User: The target is the DUF4926 domain-containing protein from Entotheonella; the sequence shown may be one domain of it.
Target sequence: MMQKKPTCYDVVAVLQDVPDQGVKAGWVGTVVEVLDEDIFLVEFADTQGRTLLLPTLSGKKLLVLDALHAELTPV
The binder is a nanobody, and its starting sequence is this.
Starting design: QVQLVESGGGLVQAGGTLKLSCAASGSTDSAKWMAWYRQAPGKQRELVASINNIGGTYYADSVKGRFTISKDNAENTLYLRMNSLKPEDTAVYYCKAIYTYGGRLQLYWGQGTQVTVSS

The two are predicted to dock like this:
């Protein structure tokens, strides 16, 4: 497996700005739902745990932070 | 306790237009995120469109340019305007909403409204 696709409860970083969803590169959030094959609902919350934003993001714009990926394997 | 009630479904000829509504009741807060899903017979439920509390929208590729999601915050009502309908749009359409209370997300589904597009 070359990379992990995001799943519910994964912590993810945003890799590039998505202005129409109100998010910036470098933001870290939690996947709360897989909406479609490569589309995710991500929660960004304040320091008190209150939800600030629930953008809908392509997996191409996300990096899963909690996994050390296995080395590249042939597919 | 939030309740979501869809309306506006029906039978329409291909190329036609429908407008679906989803009225939310039982909460004074606005939803953080709302969406339309659909499920055709024998298929999995799929996301059609979504809108969040800052107006950010998403559309499935199969409906882009034909469908428009919107929300009336004063009426707490979600809409889906469906233009240029095709037989493959035939499905039960469901409303979904996410609310937040004390840092917890609460998810609600409506009961669905049938849309049938004849050729």
């Amino acid at each position: 497996m070359m990379q992990k696709k995001p799943t519910c409860y994964d912590v993810v970083a945003v890799l590039q700005d998505v202005p129409d969803q109100g998010v910036k590169a470098g933001w870290v959030g939690t996947v709360v739902e897989v909406l479609d094959e490569d589309i995710f609902l991500v929660e960004f919350a304040d320091t008190q745990g209150r939800t600030l934003l629930l953008p809908t993001l392509s997996g191409k714009k996300l990096l899963v932070l909690d996994a050390l990926h296995a080395e590249l394997t042939p597919v | 306790q939030v309740q979501l009630v869809e309306s506006g479904g029906g039978l329409v000829q291909a190329g036609g237009t429908l407008k679906l509504s989803c009225a939310a009741s039982g909460s004074t807060d606005s939803a953080k995120w709302m969406a339309w899903y659909r499920q055709a017979p024998g298929k999995q439920r799929e996301l059609v469109a979504s809108i969040n509390n800052i107006g950010g929208t998403y559309y499935a590729d199969s409906v882009k340019g034909r469908f428009t999601i919107s929300k009336d915050n004063a009426e707490n009502t979600l809409y889906l305007r469906m233009n240029s309908l095709k037989p493959e749009d035939t499905a039960v359409y469901y409303c979904k909403a996410i609310y937040t209370y004390g840092g917890r997300l609460q998810l609600y589904w409506g009961q669905g409204t049938q849309v049938t597009v004849s050729s």
The structures and binding effects discussed here are all computed; none has been measured.

User: The first step makes two substitutions, Y58E in CDR2 and T100I in CDR3, counting residues in order along each chain. What do the old residues do, and how does the pair fare?

Expert: In the parent, the binder's Tyr58 lies against target Ile39 and Thr56, while its Thr100 rests on target Thr51. The double variant is a far poorer predicted binder, so the parent stays. The model no longer places it reliably on the target, so there are no new contacts to read. A likely factor is the negative charge of Glu58 where an aromatic ring met Ile39, but the step can't separate the two substitutions.

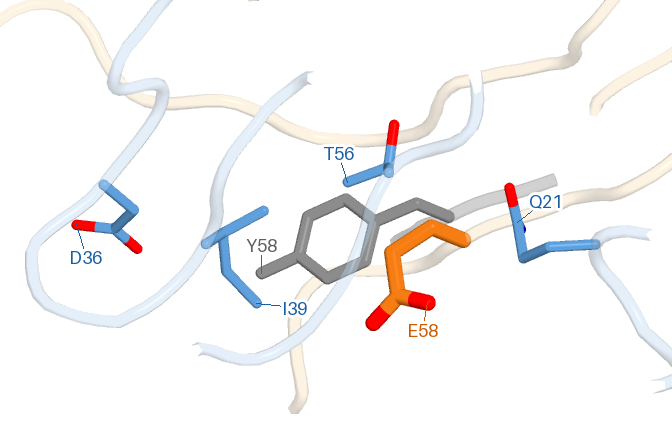
Y58E, with the old side chain in gray, the new one in orange and target residues Gln21, Asp36, Ile39 and Thr56 in blue. Each close-up shows one of several predicted models, with close polar atoms joined by dashes; the text counts only contacts that most of the models share.

User: The next step pairs G56M in CDR2 with I98L in CDR3. Binder Gly56 only grazes target Asp20 and Gln21, whereas binder Ile98 sits against target Leu54. What is predicted?

Expert: Binding is expected to be hurt badly, and the parent is kept. Again the model settles on no dependable placement. Met56 puts a long side chain where glycine had none, which may be too bulky beside Asp20 and Gln21. Whether Leu98 adds to the damage can't be told from this pair.

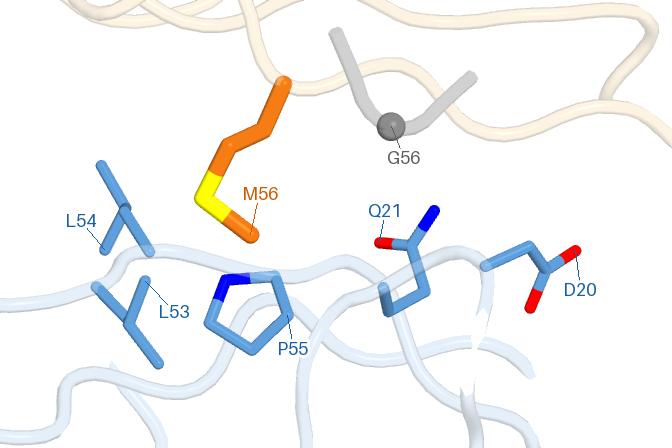
G56M beside target residues Asp20, Gln21, Leu53, Leu54 and Pro55.

User: Now W33F in CDR1 comes with N53L in CDR2. What is at stake at those positions?

Expert: Binder Trp33 covers target Leu35, Leu41 and Leu54 and also hydrogen-bonds to target Thr56. Binder Asn53 has only slight contact with target Leu52 and Leu53. With both substitutions, predicted binding is stronger, and this design becomes the parent. Phe33 keeps all three leucines but gives up the hydrogen bond, and Leu53 has no lasting contact of its own. Nearby, binder Asn52 gains a hydrogen bond to target Gln21. Phe33 probably works because it is still aromatic and greasy, though the gain belongs to the pair.

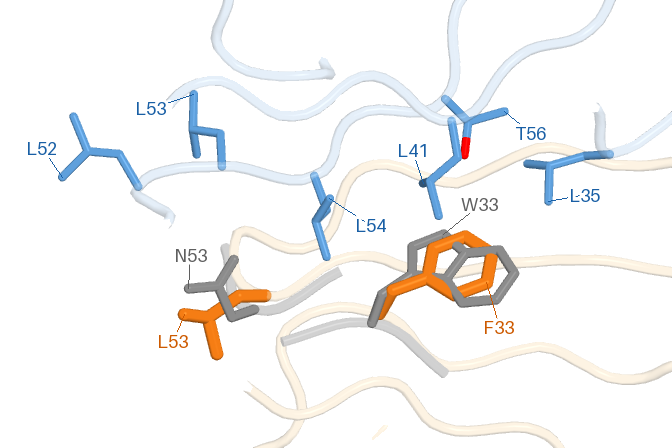
W33F and N53L near target residues Leu35, Leu41, Leu52, Leu53, Leu54 and Thr56.

User: The following step returns to CDR2 with Y58M and adds G103H in CDR3. Tyr58 still covers target Ile39 and Thr56, and binder Gly103 lightly meets target Gly49. Does the pair help?

Expert: It is expected to hurt, and by a large margin; the parent is unchanged. That is striking, because the contacts look respectable. Met58 still reaches Ile39 and Thr56, and His103 both rests on Gly49 and hydrogen-bonds to its backbone. One loss is visible: framework residue Leu47 of the binder no longer touches target Leu35. That alone hardly accounts for so large a drop, and the blame can't be divided between the two substitutions.

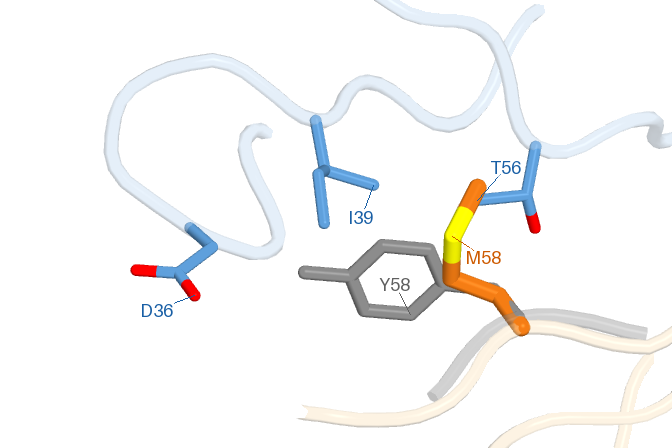
Y58M with target residues Asp36, Ile39 and Thr56.

User: What about I98V by itself? Binder Ile98, in CDR3, lies against target Leu54.

Expert: The prediction barely moves, so the parent is retained. Val98 still covers Leu54, and binder Leu47 picks up contact with target Asp36. Valine is slightly smaller but just as nonpolar, which probably explains why the exchange is neutral.

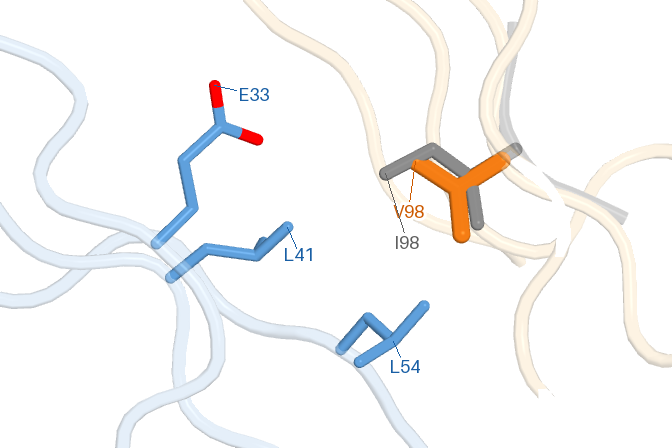
I98V near target residues Glu33, Leu41 and Leu54.

User: Then a step combines K32Y in CDR1 with Y101S in CDR3. What do the parent's residues contribute?

Expert: Binder Lys32 lies along target Leu54, and binder Tyr101 makes no lasting contact with the target. The pair is a better predicted binder and becomes the parent. Tyr32 now spreads over target Thr51, Leu52 and Leu54 and hydrogen-bonds to the backbone of Thr51, while Ser101 stays clear of the target. Binder Thr100 loses its contact with Thr51. An aromatic ring plausibly suits this mostly greasy patch better than a charged lysine, but the effect of Y101S is not isolated.

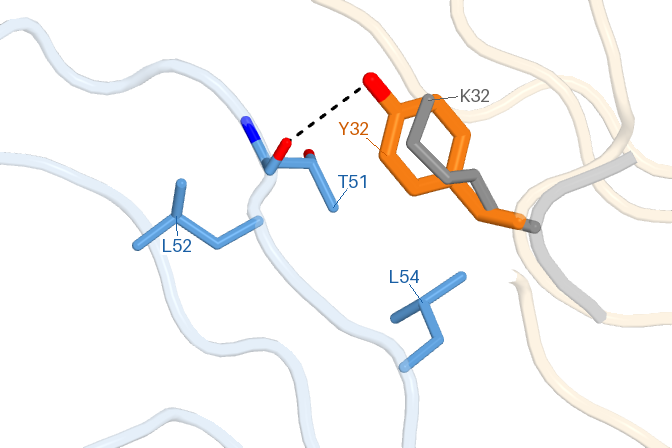
K32Y beside target residues Thr51, Leu52 and Leu54.

User: Next come F33A in CDR1 and L105N in CDR3. Phe33 covers target Leu35, Leu41 and Leu54, and binder Leu105 touches target Val32 and Leu54. How does that turn out?

Expert: The double variant is predicted to bind far more weakly, and the parent stands. The model finds no trustworthy placement for it. Both substitutions take nonpolar bulk away from a nonpolar surface: alanine is much smaller than phenylalanine, and asparagine is polar. That is the probable reason, with the shares unknown.

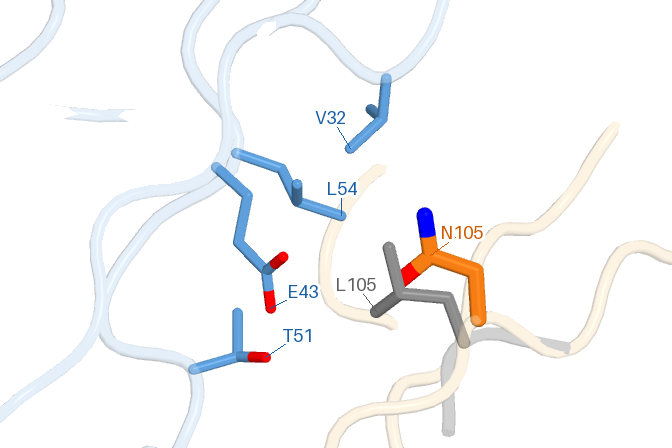
L105N, laid onto the parent's pose, with target residues Val32, Glu43, Thr51 and Leu54.

User: G56S is a gentler change at CDR2 position 56, where glycine only brushes target Asp20 and Gln21. Is so small a side chain acceptable?

Expert: Not according to the prediction, which falls steeply; Gly56 remains in the parent. As with G56M, the complex has no reliable modelled placement, but here the substitution stands alone, so the loss is its own. There may simply be little room for any side chain at this point, though without a dependable pose that remains a guess.

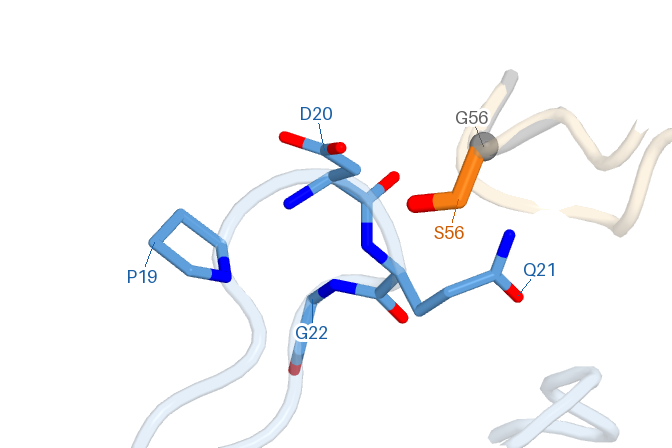
G56S, laid onto the parent's pose, with target residues Pro19, Asp20, Gln21 and Gly22.

User: Now Y32E in CDR1 is joined by L53N in CDR2. What do Tyr32 and Leu53 hold in the parent?

Expert: Tyr32 covers target Thr51, Leu52 and Leu54 and hydrogen-bonds to the backbone of Thr51; Leu53 has a faint contact with Leu52. With both replaced, predicted binding is weaker, and the parent carries on. Glu32 keeps only Leu54. Asn53 gains a hydrogen bond to the backbone of Leu52, which doesn't rescue the pair, and binder Ile98 lets go of Leu54. A charged, non-aromatic side chain is probably a poor match for the leucines here, but the two substitutions are not tested apart.

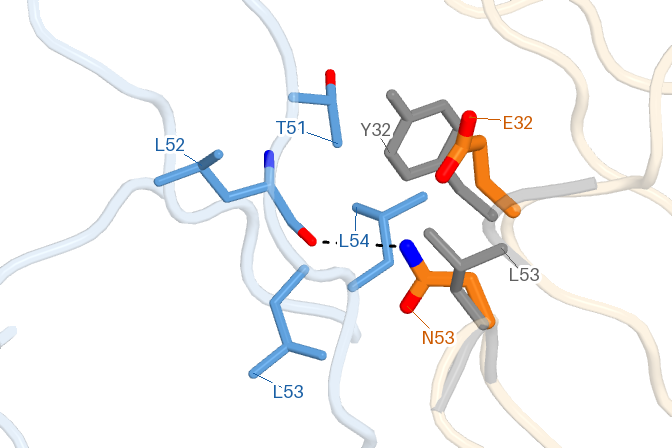
Y32E and L53N near target residues Thr51, Leu52, Leu53 and Leu54.

User: L107S is next, late in CDR3. Binder Leu107 has only a marginal contact with target Glu33. What follows?

Expert: The substitution is expected to help, and Ser107 joins the parent. Ser107 has no lasting contact with the target, so the contacts don't explain the gain. One possibility is that a greasy leucine was poorly placed beside a charged glutamate, and that a small polar residue avoids that mismatch.

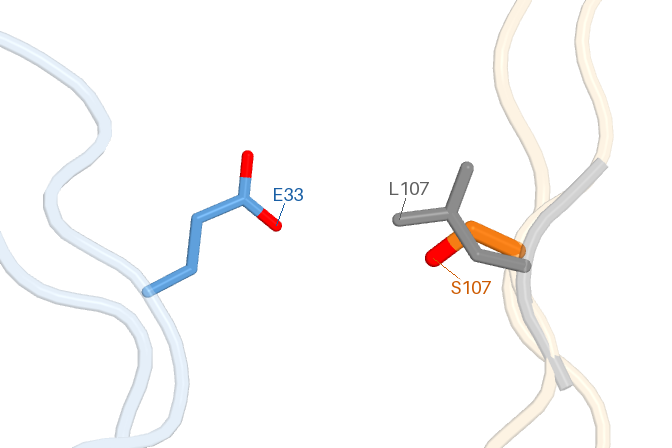
L107S near target residue Glu33.

User: Back at position 58 in CDR2, Y58I swaps an aromatic side chain for a branched aliphatic one. Tyr58 still lies on target Ile39 and Thr56. Is greasiness enough?

Expert: It doesn't appear to be: Y58I alone makes a far poorer predicted binder, and Tyr58 is kept. Ile58 touches Thr56 but not Ile39. Around it, binder Ser50 loses its hydrogen bond to Thr56, Tyr32 loses Leu52, and Leu47 loses Leu35. The smaller side chain, without a ring, probably can't cover the same surface.

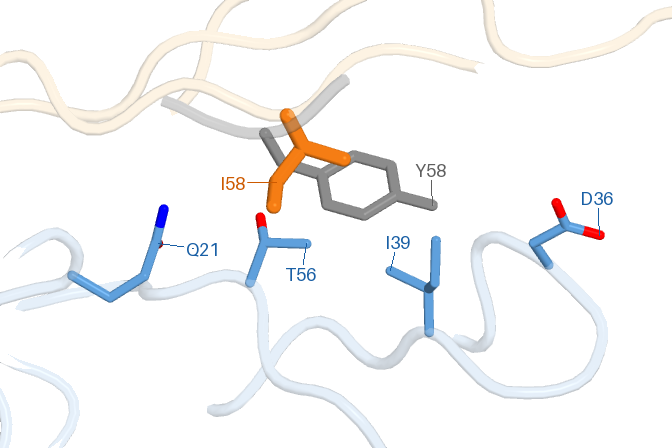
Y58I with target residues Gln21, Asp36, Ile39 and Thr56.

User: Y58D tests a short acidic side chain in the same place, against the same contacts with Ile39 and Thr56. What does it do?

Expert: Predicted binding drops sharply, so the parent keeps its tyrosine. Asp58 makes a hydrogen bond to Thr56, and binder Phe33 gains contact with that threonine. Against this, the cover over Ile39 is gone, as are the hydrogen bonds from binder Ser50 to Thr56 and from binder Asn52 to the backbone of target Gln21. A small charged group likely can't replace an aromatic ring against isoleucine.

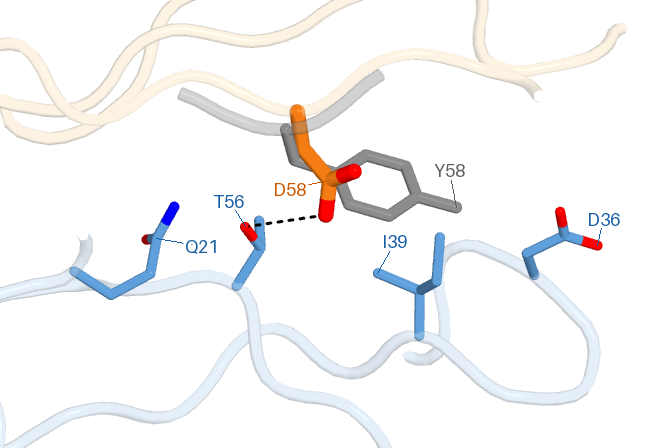
Y58D with target residues Gln21, Asp36, Ile39 and Thr56.

User: In CDR1, F33M replaces the ring that covers target Leu35, Leu41 and Leu54 with a flexible nonpolar chain. Does the pocket mind?

Expert: Yes, by the prediction: the variant is a poorer binder, though the fall is less severe than at position 58, and Phe33 remains in the parent. Met33 holds Leu35 and Leu41 but loses Leu54, and binder Tyr32 loses Leu52. Nonpolar character alone seems insufficient here; the aromatic ring probably matters too.

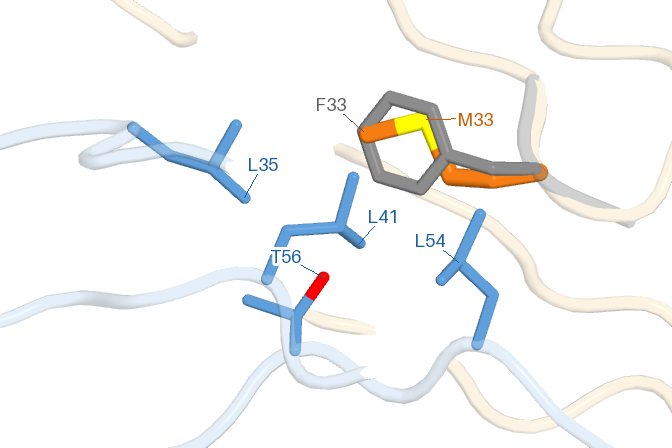
F33M near target residues Leu35, Leu41, Leu54 and Thr56.

User: A CDR3 pair follows, K96I and I98L. What are the old residues doing?

Expert: Binder Lys96 forms a salt bridge with target Glu33, and binder Ile98 sits against target Leu54. Replacing both is expected to hurt binding greatly, and the parent is not changed. Ile96 has no stable contact with the target, while Leu98 leaves Leu54 and only skims Leu41. Binder Tyr37 and Leu47 do gain hydrogen bonds to the target, without making up the difference. Losing the positive charge opposite Glu33 is a likely cause, but Leu98 may contribute.

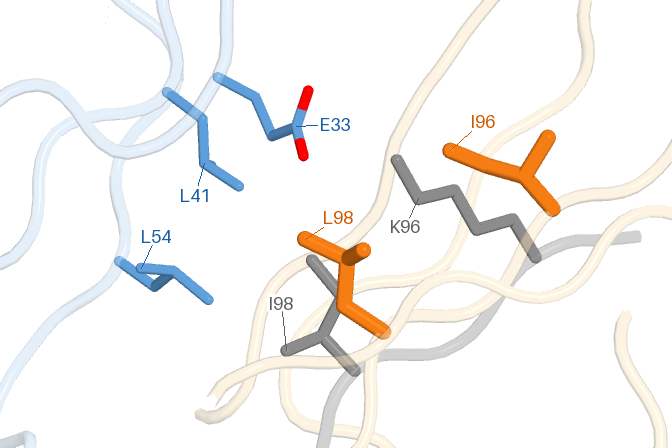
K96I and I98L near target residues Glu33, Leu41 and Leu54.

User: G56R and L105M come together next. Gly56 in CDR2 still just brushes target Asp20 and Gln21; Leu105 in CDR3 now covers target Val32, Thr51 and Leu54. Could arginine's charge be useful near Asp20?

Expert: The prediction gives no sign of it. This pair is a much poorer predicted binder, with no dependable placement on the target, and the parent is kept. Arginine is large, and even serine alone was costly at position 56, so bulk there is the likelier problem. Met105 can't be judged from this step.

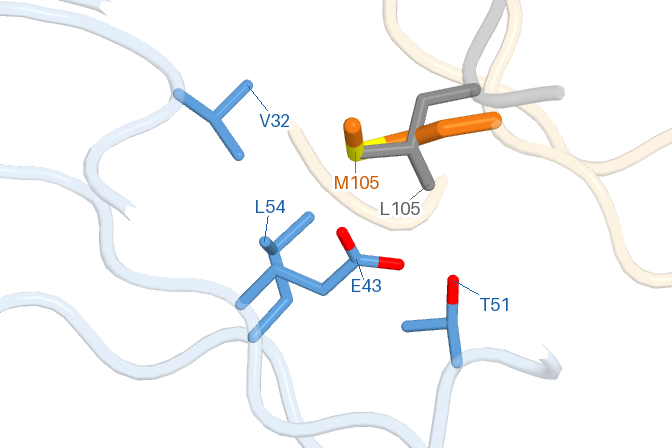
L105M with target residues Val32, Glu43, Thr51 and Leu54.

User: Y58M now appears without a partner. Tyr58 has the same two target neighbors, Ile39 and Thr56. What does methionine do on its own?

Expert: By itself it is predicted to weaken binding severely, so Tyr58 stays in the parent. In this setting Met58 touches Thr56 but loses Ile39. Binder Tyr32 also loses Leu52, and binder Asn52 its hydrogen bond to the backbone of Gln21. Like isoleucine, methionine is nonpolar but has no ring, which is probably what it lacks.

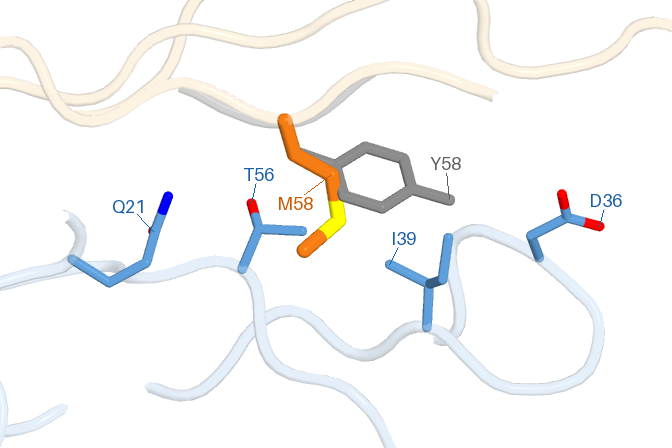
Y58M with target residues Gln21, Asp36, Ile39 and Thr56.

User: S50T is a small change in CDR2. Binder Ser50 hydrogen-bonds to target Thr56. Does one more methyl group matter?

Expert: It is expected to help, and Thr50 enters the parent. The hydrogen bond to Thr56 is kept, and the new side chain also rests against that same residue. The likely benefit is a little extra nonpolar contact at no polar cost.

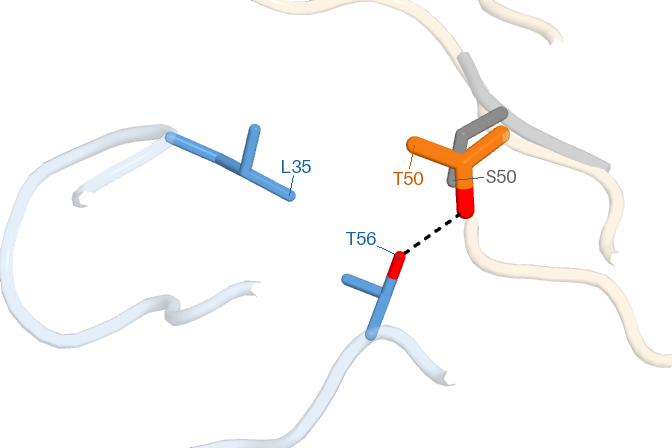
S50T beside target residues Leu35 and Thr56.

User: T50Q then tries a longer polar side chain at that position, where Thr50 both hydrogen-bonds to and lies against target Thr56. What changes?

Expert: Predicted binding becomes far weaker, and the parent holds on to Thr50. Gln50 still hydrogen-bonds to Thr56 but no longer rests against it, and binder Phe33 loses Leu54. Binder Leu105 gains contact with target Glu43, which is little compensation. Glutamine is probably too large for this spot, so keeping the hydrogen bond isn't enough.

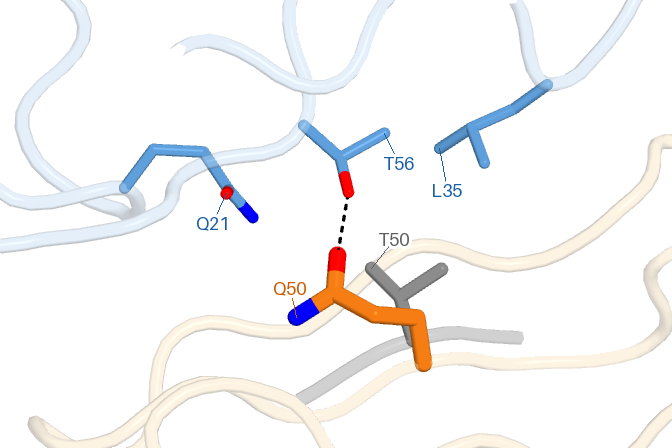
T50Q with target residues Gln21, Leu35 and Thr56.

User: Another CDR3 pair is T100I with L105M. Binder Thr100 has slight contact with target Thr51, and Leu105 covers target Val32, Thr51 and Leu54. Where does this land?

Expert: Level with the parent, which therefore stays as it is. Ile100 makes a fuller contact with Thr51. Met105 keeps Leu54 and reaches Glu43 but gives up Val32 and Thr51, and binder Tyr32 loses Leu52. Gains and losses may roughly cancel, as both new side chains are nonpolar.

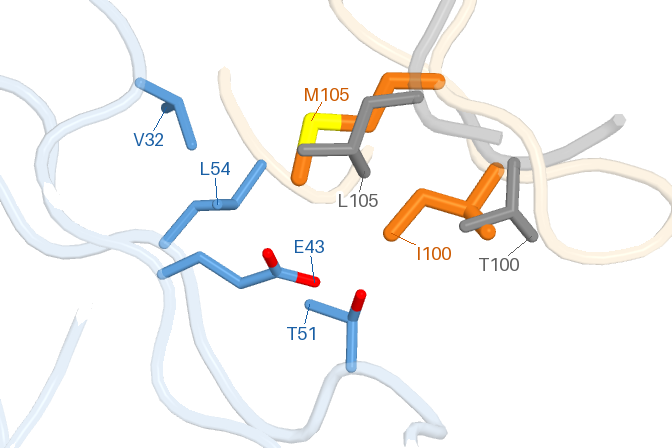
T100I and L105M near target residues Val32, Glu43, Thr51 and Leu54.

User: Which design is the best overall, then?

Expert: It is the parent that came out of the S50T step. It carries K32Y, W33F, S50T, N53L, Y101S and L107S, and is predicted to bind far better than the starting design, with a confidently modelled interface.
Best design: QVQLVESGGGLVQAGGTLKLSCAASGSTDSAYFMAWYRQAPGKQRELVATINLIGGTYYADSVKGRFTISKDNAENTLYLRMNSLKPEDTAVYYCKAIYTSGGRLQSYWGQGTQVTVSS

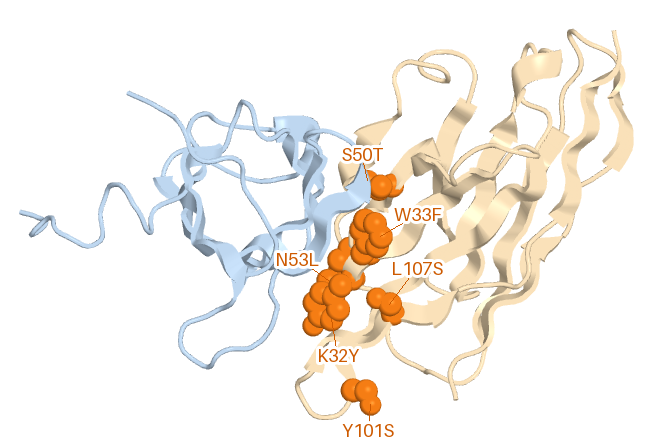
The whole complex, with the target in pale blue, the binder in pale orange and the side chains that differ from the start as orange spheres.

User: What does this target want from a binder?

Expert: The predictions favor an aromatic, largely nonpolar surface with a few well-placed polar contacts.

Tyr58 is the clearest requirement. Met, Ile and Asp each fail badly there alone, and Glu fails in a pair, so neither greasiness nor a hydrogen bond to Thr56 replaces the ring over Ile39. At position 33, Phe is favored against Leu35, Leu41 and Leu54. Met is worse, and Ala fails in a pair. Phe arrived in place of Trp alongside N53L, so its own advantage over Trp is unproven. At position 32, Tyr suits Thr51, Leu52 and Leu54 better than Lys or Glu appear to, though each comparison included a second substitution.

Position 50 wants something small that can hydrogen-bond to Thr56: Thr is better than Ser, and Gln is much too costly. Position 56 should stay glycine. Ser fails alone, and Met and Arg fail in pairs.

In CDR3, the predictions support keeping Lys96 opposite Glu33, although its loss was tested only together with I98L. Position 98 accepts Ile or Val against Leu54; Leu appears only in failing pairs, so its own effect is open. Position 105 calls for a nonpolar side chain: Leu serves well, Met is tolerated alongside Ile100, and Asn appears only in a failing pair. At position 107, Ser is preferred to Leu, for reasons the contacts don't show.

What to avoid, then, is charge or lost bulk against the leucines and Ile39, any side chain at position 56, and a long one at position 50. The separate effects of N53L and Y101S remain unknown.